# Reviewing an antibody Fv against a bacterial superoxide dismutase

The binder covers a largely helical surface of a bacterial superoxide dismutase, where a row of acidic side chains lies among lysines, with loops and strands around the rim. All structures and binding effects here are predicted, and none is measured.

Target: MKIIAIEKEFKDVDWSNKSDILEQEARHVHGLYISEYLREIYFTEDNNAVLIMECKSLEHAKEILDELPLVKAKLIKFKIMQLNPYSGYKRIIKKDNIQEK

Starting Fv: VH: EVQLVESGGGLVQPKGSLKLSCAASGFDDDYLSANWVRQAPGKGLEWVARIYPKVNGYVTYYADSVKDRFTISRDDSQSMLYLQMNNLKTEDTAMYYCVRLIFKYWGQGTSVTVSS VL: DIQMTQSPASLSASVGETVTITCRASGNIDDELAWFQQKQGKSPQLLVYNADILVDGVPSRFSGSGSGTQYSLKINSLQPEDFGSYYCQHSYEETYTFGGGTKLEIK

Here is the predicted structure of the unmutated complex.
């Protein structure tokens, strides 16, 4: 199951002196990538993380994310949604097959 | 299919000890916490203990009512969860449940009775 | 530790009625709240997590709501299979707390 997770920061978080937990977060994130639960990770212009994950369920993704150092420390949280494959190409497959005669 | 099967319950005297086991199948343990929850006869649910996965260093947490008497542990190679219960009291009498995946999966429970 | 106060402790209702069960936390739990159903002699079942996310396969007549310290479970058009005990639980801190439970009985 493909899942998107979008970071939400808690209000009024002081990010000063957080280098140790940020290193722990990066190590944890790297482990998730190597284990293939995390497929892609980016930051928005507002420095919010966006994760593309492959998990068995939304509940599986939630537990994986809840165990991230920054989430455990209540510094961030995630909104998660299931992603479905793009279905729009079905609209043009028949037209292309007819044209390929 | 996910299955959780508890075992090791029984009758024990006060101040005695008992070790509960939970066998998991259909589960990938590498990134999942595990919990014990208990329910005394005719009472509500009480969370007992949690152990984090290997990636979080197997950190443990306990309810105040069992702290320093109970020890949660896991063996990921055998897909087992354990609860070592020492210095048992009559108030520890309950059905004990193994619980996984944000409390989505529950075993059938194993009964513990602490009585003189 | 955050305490959960669940009300009512018991509730009688008829099939087809709508009921609401409430849970109050002693401090902010930021939507880290779950609802469980337990039928007599069986293990509990997760219905709702993160306050309002329904577990797949749970009927849509169940809905969770709330924020901060106040949360509710609403059951529309009660069915015979909905009678049993209901529990809330927070997962905001490292130690979890269940509410005291609500026994929902047929009237």
């Amino acid at each position: 199951m493909k899942i998107i997770a979008i970071e939400k920061e808690f209000k009024d978080v002081d990010w000063s002196n957080k280098s140790d937990i940020l290193e722990q977060e990066a190590r944890h994130v790297h482990g998730l990538y190597i284990s293939e639960y995390l497929r892609e990770i980016y930051f928005t212009e507002d420095n919010n993380a966006v994760l593309i994950m492959e998990c068995k369920s939304l509940e599986h993704a939630k537990e994986i994310l809840d165990e991230l150092p920054l989430v455990k420390a209540k510094l961030i949280k995630f909104k998660i949604m299931q992603l479905n494959p793009y279905s729009g190409y079905k609209r043009i497959i028949k037209k292309d097959n007819i044209q390929e005669k | 299919e996910v299955q959780l099967v508890e075992s090791g319950g029984g009758l024990v005297q006060p101040k005695g000890s008992l070790k509960l086991s939970c066998a998991a199948s259909g589960f990938d343990d590498d990134y999942l916490s595990a919990n014990w929850v208990r329910q005394a006869p005719g009472k509500g649910l009480e969370w007992v203990a949690r152990i984090y996965p290997k990636v979080n260093g197997y950190v443990t947490y306990y309810a105040d009512s069992v702290k320093d008497r109970f020890t949660i542990s896991r063996d990921d190679s055998q897909s087992m969860l354990y609860l070592q219960m020492n210095n048992l009291k009559t108030e520890d009498t309950a059905m004990y449940y193994c619980v996984r995946l944000i409390f989505k999966y529950w075993g059938q429970g194993t009964s513990v009775t602490v009585s003189s | 530790d955050i305490q959960m106060t669940q009300s009512p402790a018991s509730l009688s209702a008829s099939v087809g009625e709508t009921v609401t069960i409430t849970c109050r936390a002693s401090g902010n739990i930021d939507d880290e709240l779950a609802w469980f159903q337990q039928k007599q002699g069986k293990s509990p079942q997760l219905l709702v997590y993160n306050a309002d996310i329904l577990v797949d396969g749970v009927p849509s007549r169940f809905s969770g709501s709330g924020s901060g310290t106040q949360y509710s479970l609403k059951i529309n058009s009660l069915q015979p299979e909905d009678f049993g005990s209901y529990y809330c639980q927070h997962s905001y801190e490292e130690t979890y707390t269940f509410g005291g439970g609500t026994k929902l009985e047929i009237k």

HC and LC mark the binder's heavy and light chains, each numbered sequentially rather than by an antibody scheme. Residues without either label belong to the target.

## 1. LC N50F

With LC N50F, the binder is predicted to bind far worse than the starting design. In CDR-L2, LC N50 hydrogen-bonds to K62 and rests against it. Phenylalanine cannot make that bond and may be too bulky, though the variant has no reliable placement to confirm this.

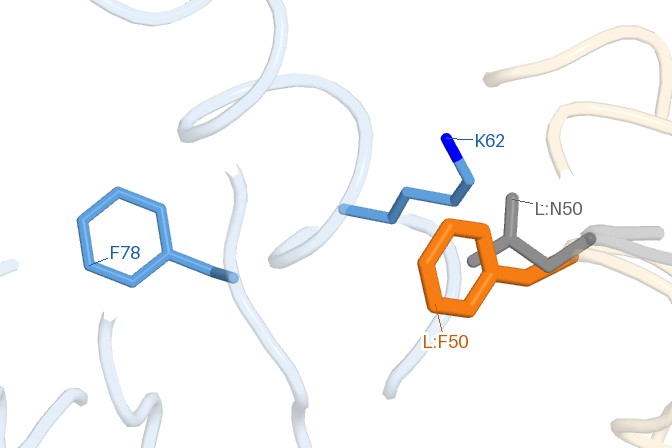
LC N50F beside K62 and F78, with the old side chain gray, the new one orange and target residues blue. Dashes in these pictures mark polar contacts in a single prediction; the text follows the consensus of the predictions, so the two can differ.

## 2. LC D30I + LC S91E

In the LC D30I + LC S91E variant, predicted recognition is poorer than in the running best. LC I30 in CDR-L1 trades a salt bridge with K77 for a backbone hydrogen bond and packing on F10. LC E91 in CDR-L3 gains a salt bridge with K62, while HC Y31 loses its bond to the G31 backbone. The new contacts apparently fail to repay the losses.

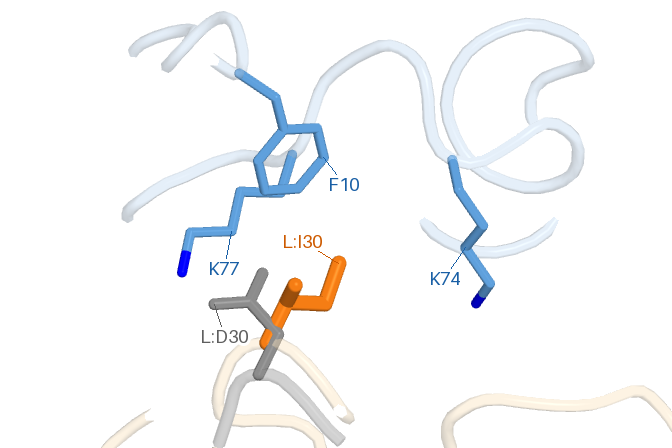
LC D30I with F10, K74 and K77.

## 3. HC L101F

Between the running best and HC L101F, the running best is the better predicted binder by far. HC L101 in CDR-H3 lies against E59 and H60, its backbone bonded to E63. The variant cannot be placed with confidence; a rigid ring may fit poorly against this helix.

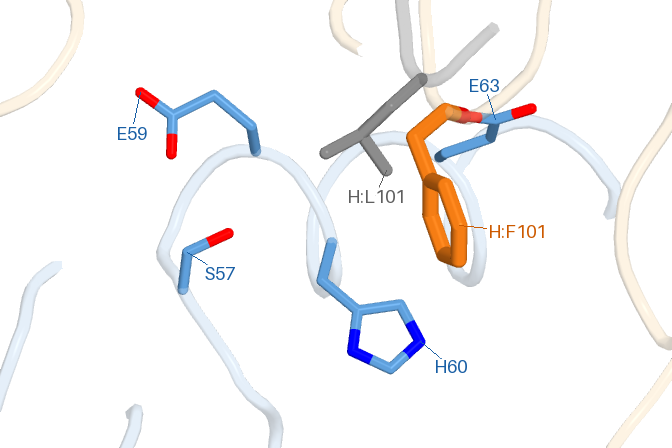
HC L101F with S57, E59, H60 and E63.

## 4. HC L101M + LC Y49F

Upon HC L101M + LC Y49F, the complex is predicted to form more readily, and this becomes the running best. Flexible HC M101 keeps the leucine's contacts. In the framework, LC F49 sheds a hydroxyl and adds L58 to its packing on E59 and K62. LC D30 and LC V55 also settle against K77 and E59, respectively. Closer packing may explain the gain, but neither mutation is tested alone.

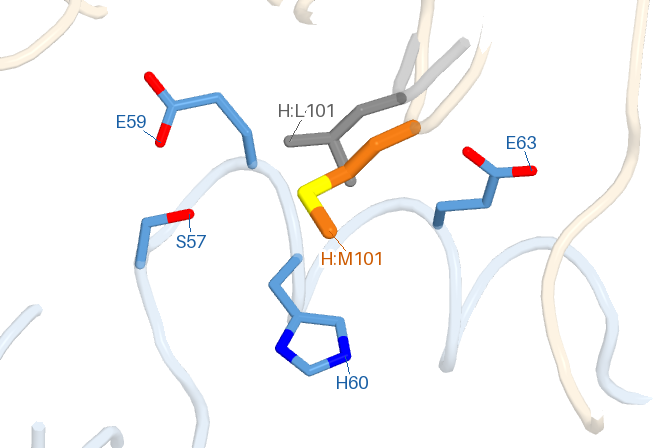
HC L101M with S57, E59, H60 and E63.

## 5. HC L32F + LC F49V

The set HC L32F + LC F49V falls far below the running best in predicted binding and yields no dependable pose. A ring may crowd E63 where HC L32 of CDR-H1 sits, or valine may be too short to cover L58, E59 and K62.

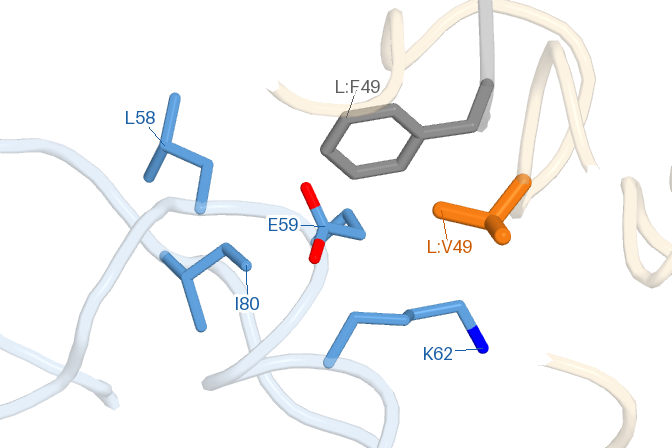
LC F49V with L58, E59, K62 and I80.

## 6. HC P53H + HC N56R

As for HC P53H + HC N56R, the binder is expected to bind worse. In CDR-H2, HC H53 presses closer to E67, and HC R56 replaces a bond to the E67 backbone with a salt bridge to its side chain. The arginine also approaches K72, so repulsion may offset the attraction. HC S33 switches its side-chain bond from E67 to E63, and HC Y31 releases the G31 backbone.

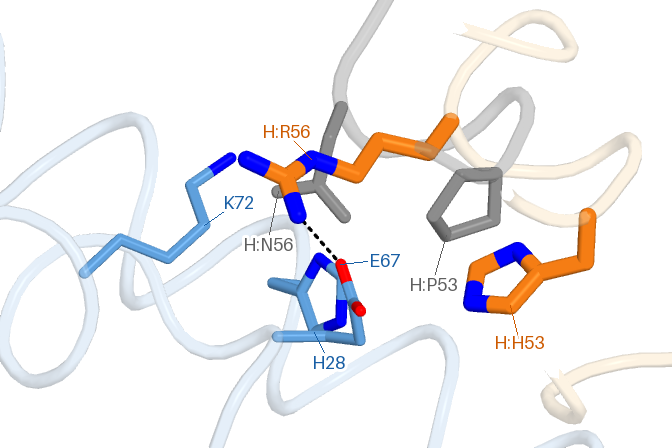
HC N56R + HC P53H with H28, E67 and K72.

## 7. HC Y31V + HC K104T + LC I53L

In the HC Y31V + HC K104T + LC I53L variant, modelled recognition is poorer. HC Y31 in CDR-H1 bonds to the G31 backbone and covers L32, S35 and Y37, whereas valine reaches only Y37. HC T104 in CDR-H3 gives up the lysine's salt bridge and packing with E59, and HC M101 and HC I102 also leave that residue. LC position 53 stays marginal. The shorter HC side chains probably leave too much surface uncovered.

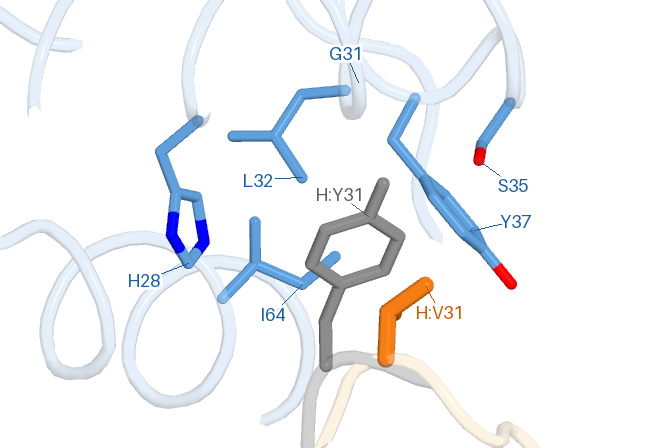
HC Y31V with H28, G31, L32, S35, Y37 and I64.

## 8. HC L32I + HC S33M + HC Y52K

Against HC L32I + HC S33M + HC Y52K, the running best remains the better predicted binder. HC I32 still touches E63, but HC M33 lacks the hydroxyl that bonded to E67. In CDR-H2, HC K52 exchanges packing on K72 for a salt bridge with E67, placing its charge near K72 much as in step 6. HC N56 also loses its bond to the E67 backbone.

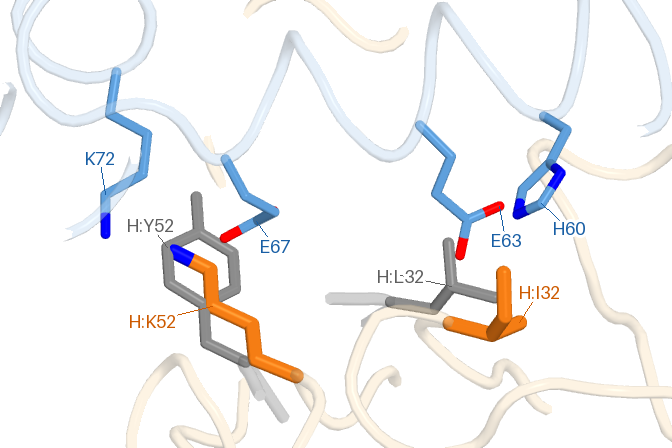
HC Y52K + HC L32I with H60, E63, E67 and K72.

## 9. HC D28E + HC L32W

Upon HC D28E + HC L32W, the complex is predicted to form far less readily. In CDR-H1, HC E28 leaves Y37 for a salt bridge with K56, and HC D29 takes over the Y37 hydrogen bond. HC W32 touches H60 as well as E63, while HC Y31 loses its G31 bond. The large ring may displace the loop, but the contacts alone do not explain so steep a drop.

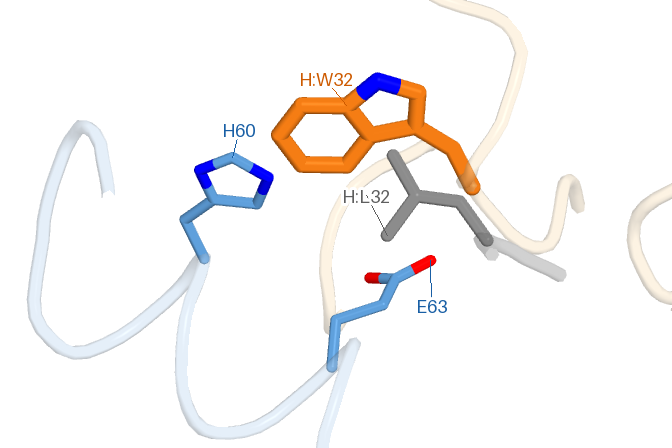
HC L32W with H60 and E63.

## 10. HC N56S + HC M101R + LC N50E

The set HC N56S + HC M101R + LC N50E greatly underperforms the running best in predicted binding. HC S56 bonds to K72 instead of the E67 backbone. HC R101 loses the packing on E59 and the backbone bond to E63, and brings positive charge near K56. LC E50 forms salt bridges with K62 and K77, but LC D30 loses its own with K77. Disturbing CDR-H3 is one plausible cost.

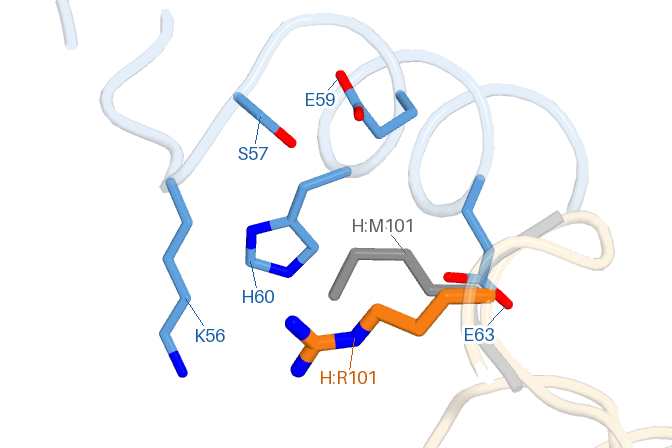
HC M101R with K56, S57, E59, H60 and E63.

## 11. LC Y92W

With LC Y92W, the binder is predicted to bind better, giving a new running best. This CDR-L3 position keeps its packing and backbone hydrogen bond with K74, and the larger ring now reaches F10. That aromatic contact likely outweighs the packing LC D30 loses on K77.

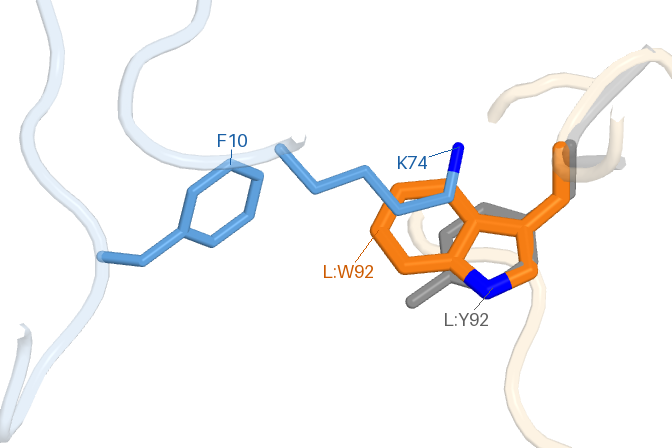
LC Y92W with F10 and K74.

## 12. HC Y31R + HC Y52G + LC E94D

In the HC Y31R + HC Y52G + LC E94D variant, predicted recognition improves, and all three mutations carry forward. HC R31 leaves H28 but preserves the G31 backbone bond and packing on L32 and Y37. HC G52 gives up contact with E67 and K72, and LC D94 in CDR-L3 loses a faint touch on K72. HC F27 gains packing on K56 and H60, although HC R50 loses a salt bridge with E67 and nears K72. The contacts give no clear reason for the gain.

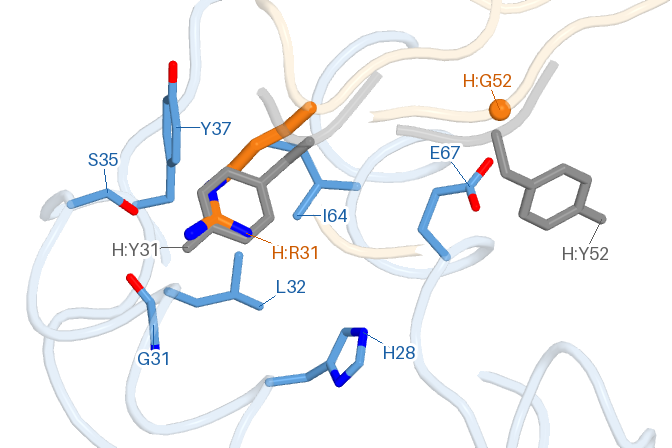
HC Y31R + HC Y52G with H28, G31, L32, S35, Y37, I64 and E67.

## 13. HC K104L

Of the running best and HC K104L, neither is clearly the better predicted binder, so lysine stays. Leucine loses the salt bridge with E59 but still packs there. Together with step 7, this suggests that reach matters more than charge at this position.

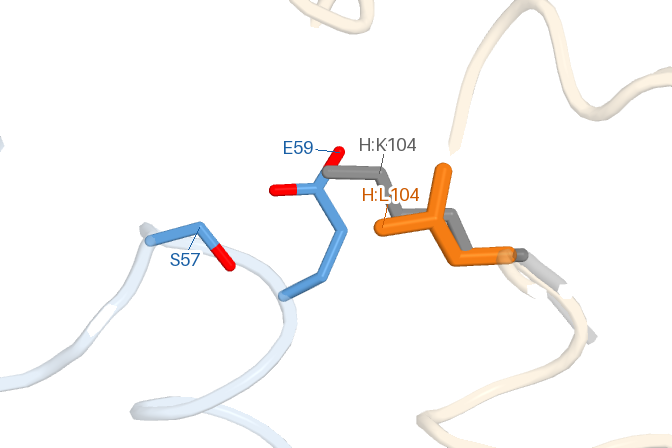
HC K104L with S57 and E59.

## 14. LC E93D

Upon LC E93D, the complex is expected to form about as readily, and the running best is unchanged. Either acid in CDR-L3 only grazes K74. HC F27 loses its packing on K56 and H60, so those contacts appear dispensable.

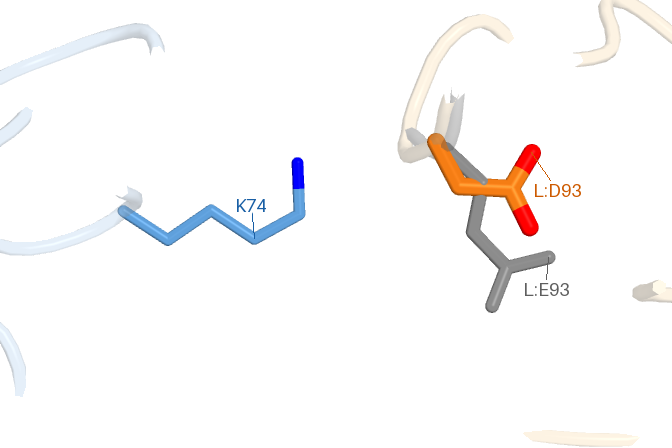
LC E93D with K74.

## 15. HC R31P

HC R31P underperforms the running best in predicted binding and is dropped. Proline makes no lasting target contact, giving up the G31 backbone bond and the packing on L32 and Y37. It probably lacks the reach, and may also constrain CDR-H1.

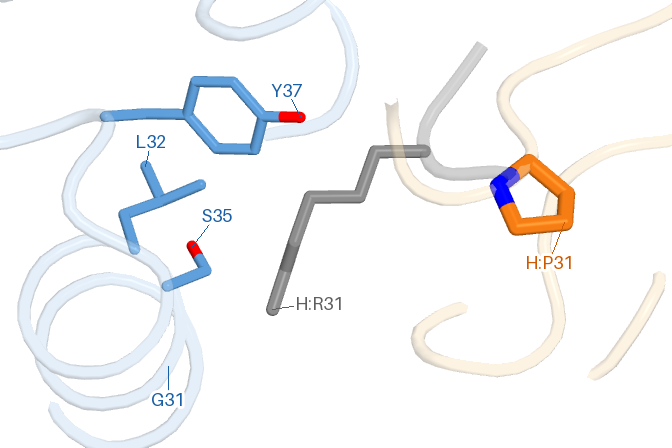
HC R31P with G31, L32, S35 and Y37.

## The final design and what the target wants

The best design comes from step 12 and carries HC Y31R + HC Y52G + HC L101M + LC Y49F + LC Y92W + LC E94D. It is predicted to bind far better than the start, with a confidently modelled interface.

Final Fv: VH: EVQLVESGGGLVQPKGSLKLSCAASGFDDDRLSANWVRQAPGKGLEWVARIGPKVNGYVTYYADSVKDRFTISRDDSQSMLYLQMNNLKTEDTAMYYCVRMIFKYWGQGTSVTVSS VL: DIQMTQSPASLSASVGETVTITCRASGNIDDELAWFQQKQGKSPQLLVFNADILVDGVPSRFSGSGSGTQYSLKINSLQPEDFGSYYCQHSWEDTYTFGGGTKLEIK

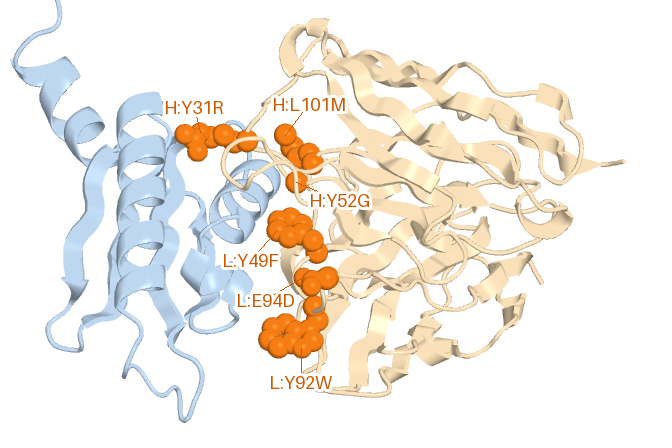
The final complex, with the target pale blue, the binder pale orange and side chains that differ from the start as orange spheres.

At the central helix, the predictions favor aliphatic side chains at HC 32, HC 101 and HC 102, with the latter two bonding to E63 through their backbones. Around K62, they favor phenylalanine at LC 49 and a small polar amide at LC 50. At the rim, they favor tryptophan at LC 92 to span F10 and K74, and a long hydrogen-bonding side chain at HC 31 to reach G31, L32 and Y37. HC S33 and HC N56 bonding to E67, and LC D30 pairing with K77, also seem worth keeping, though none is tested alone. HC 104 accepts lysine or leucine, and LC 93 either acid.

The predictions disfavor phenylalanine at HC 101 or LC 50 and proline at HC 31. With less certainty, because the mutations come in combinations, they also disfavor rings at HC 32, arginine at HC 101, and positive charge at HC 52 or HC 56, where E67 and K72 lie close together. On this mixed-charge surface, they favor extending packing while preserving hydrogen bonds over adding salt bridges.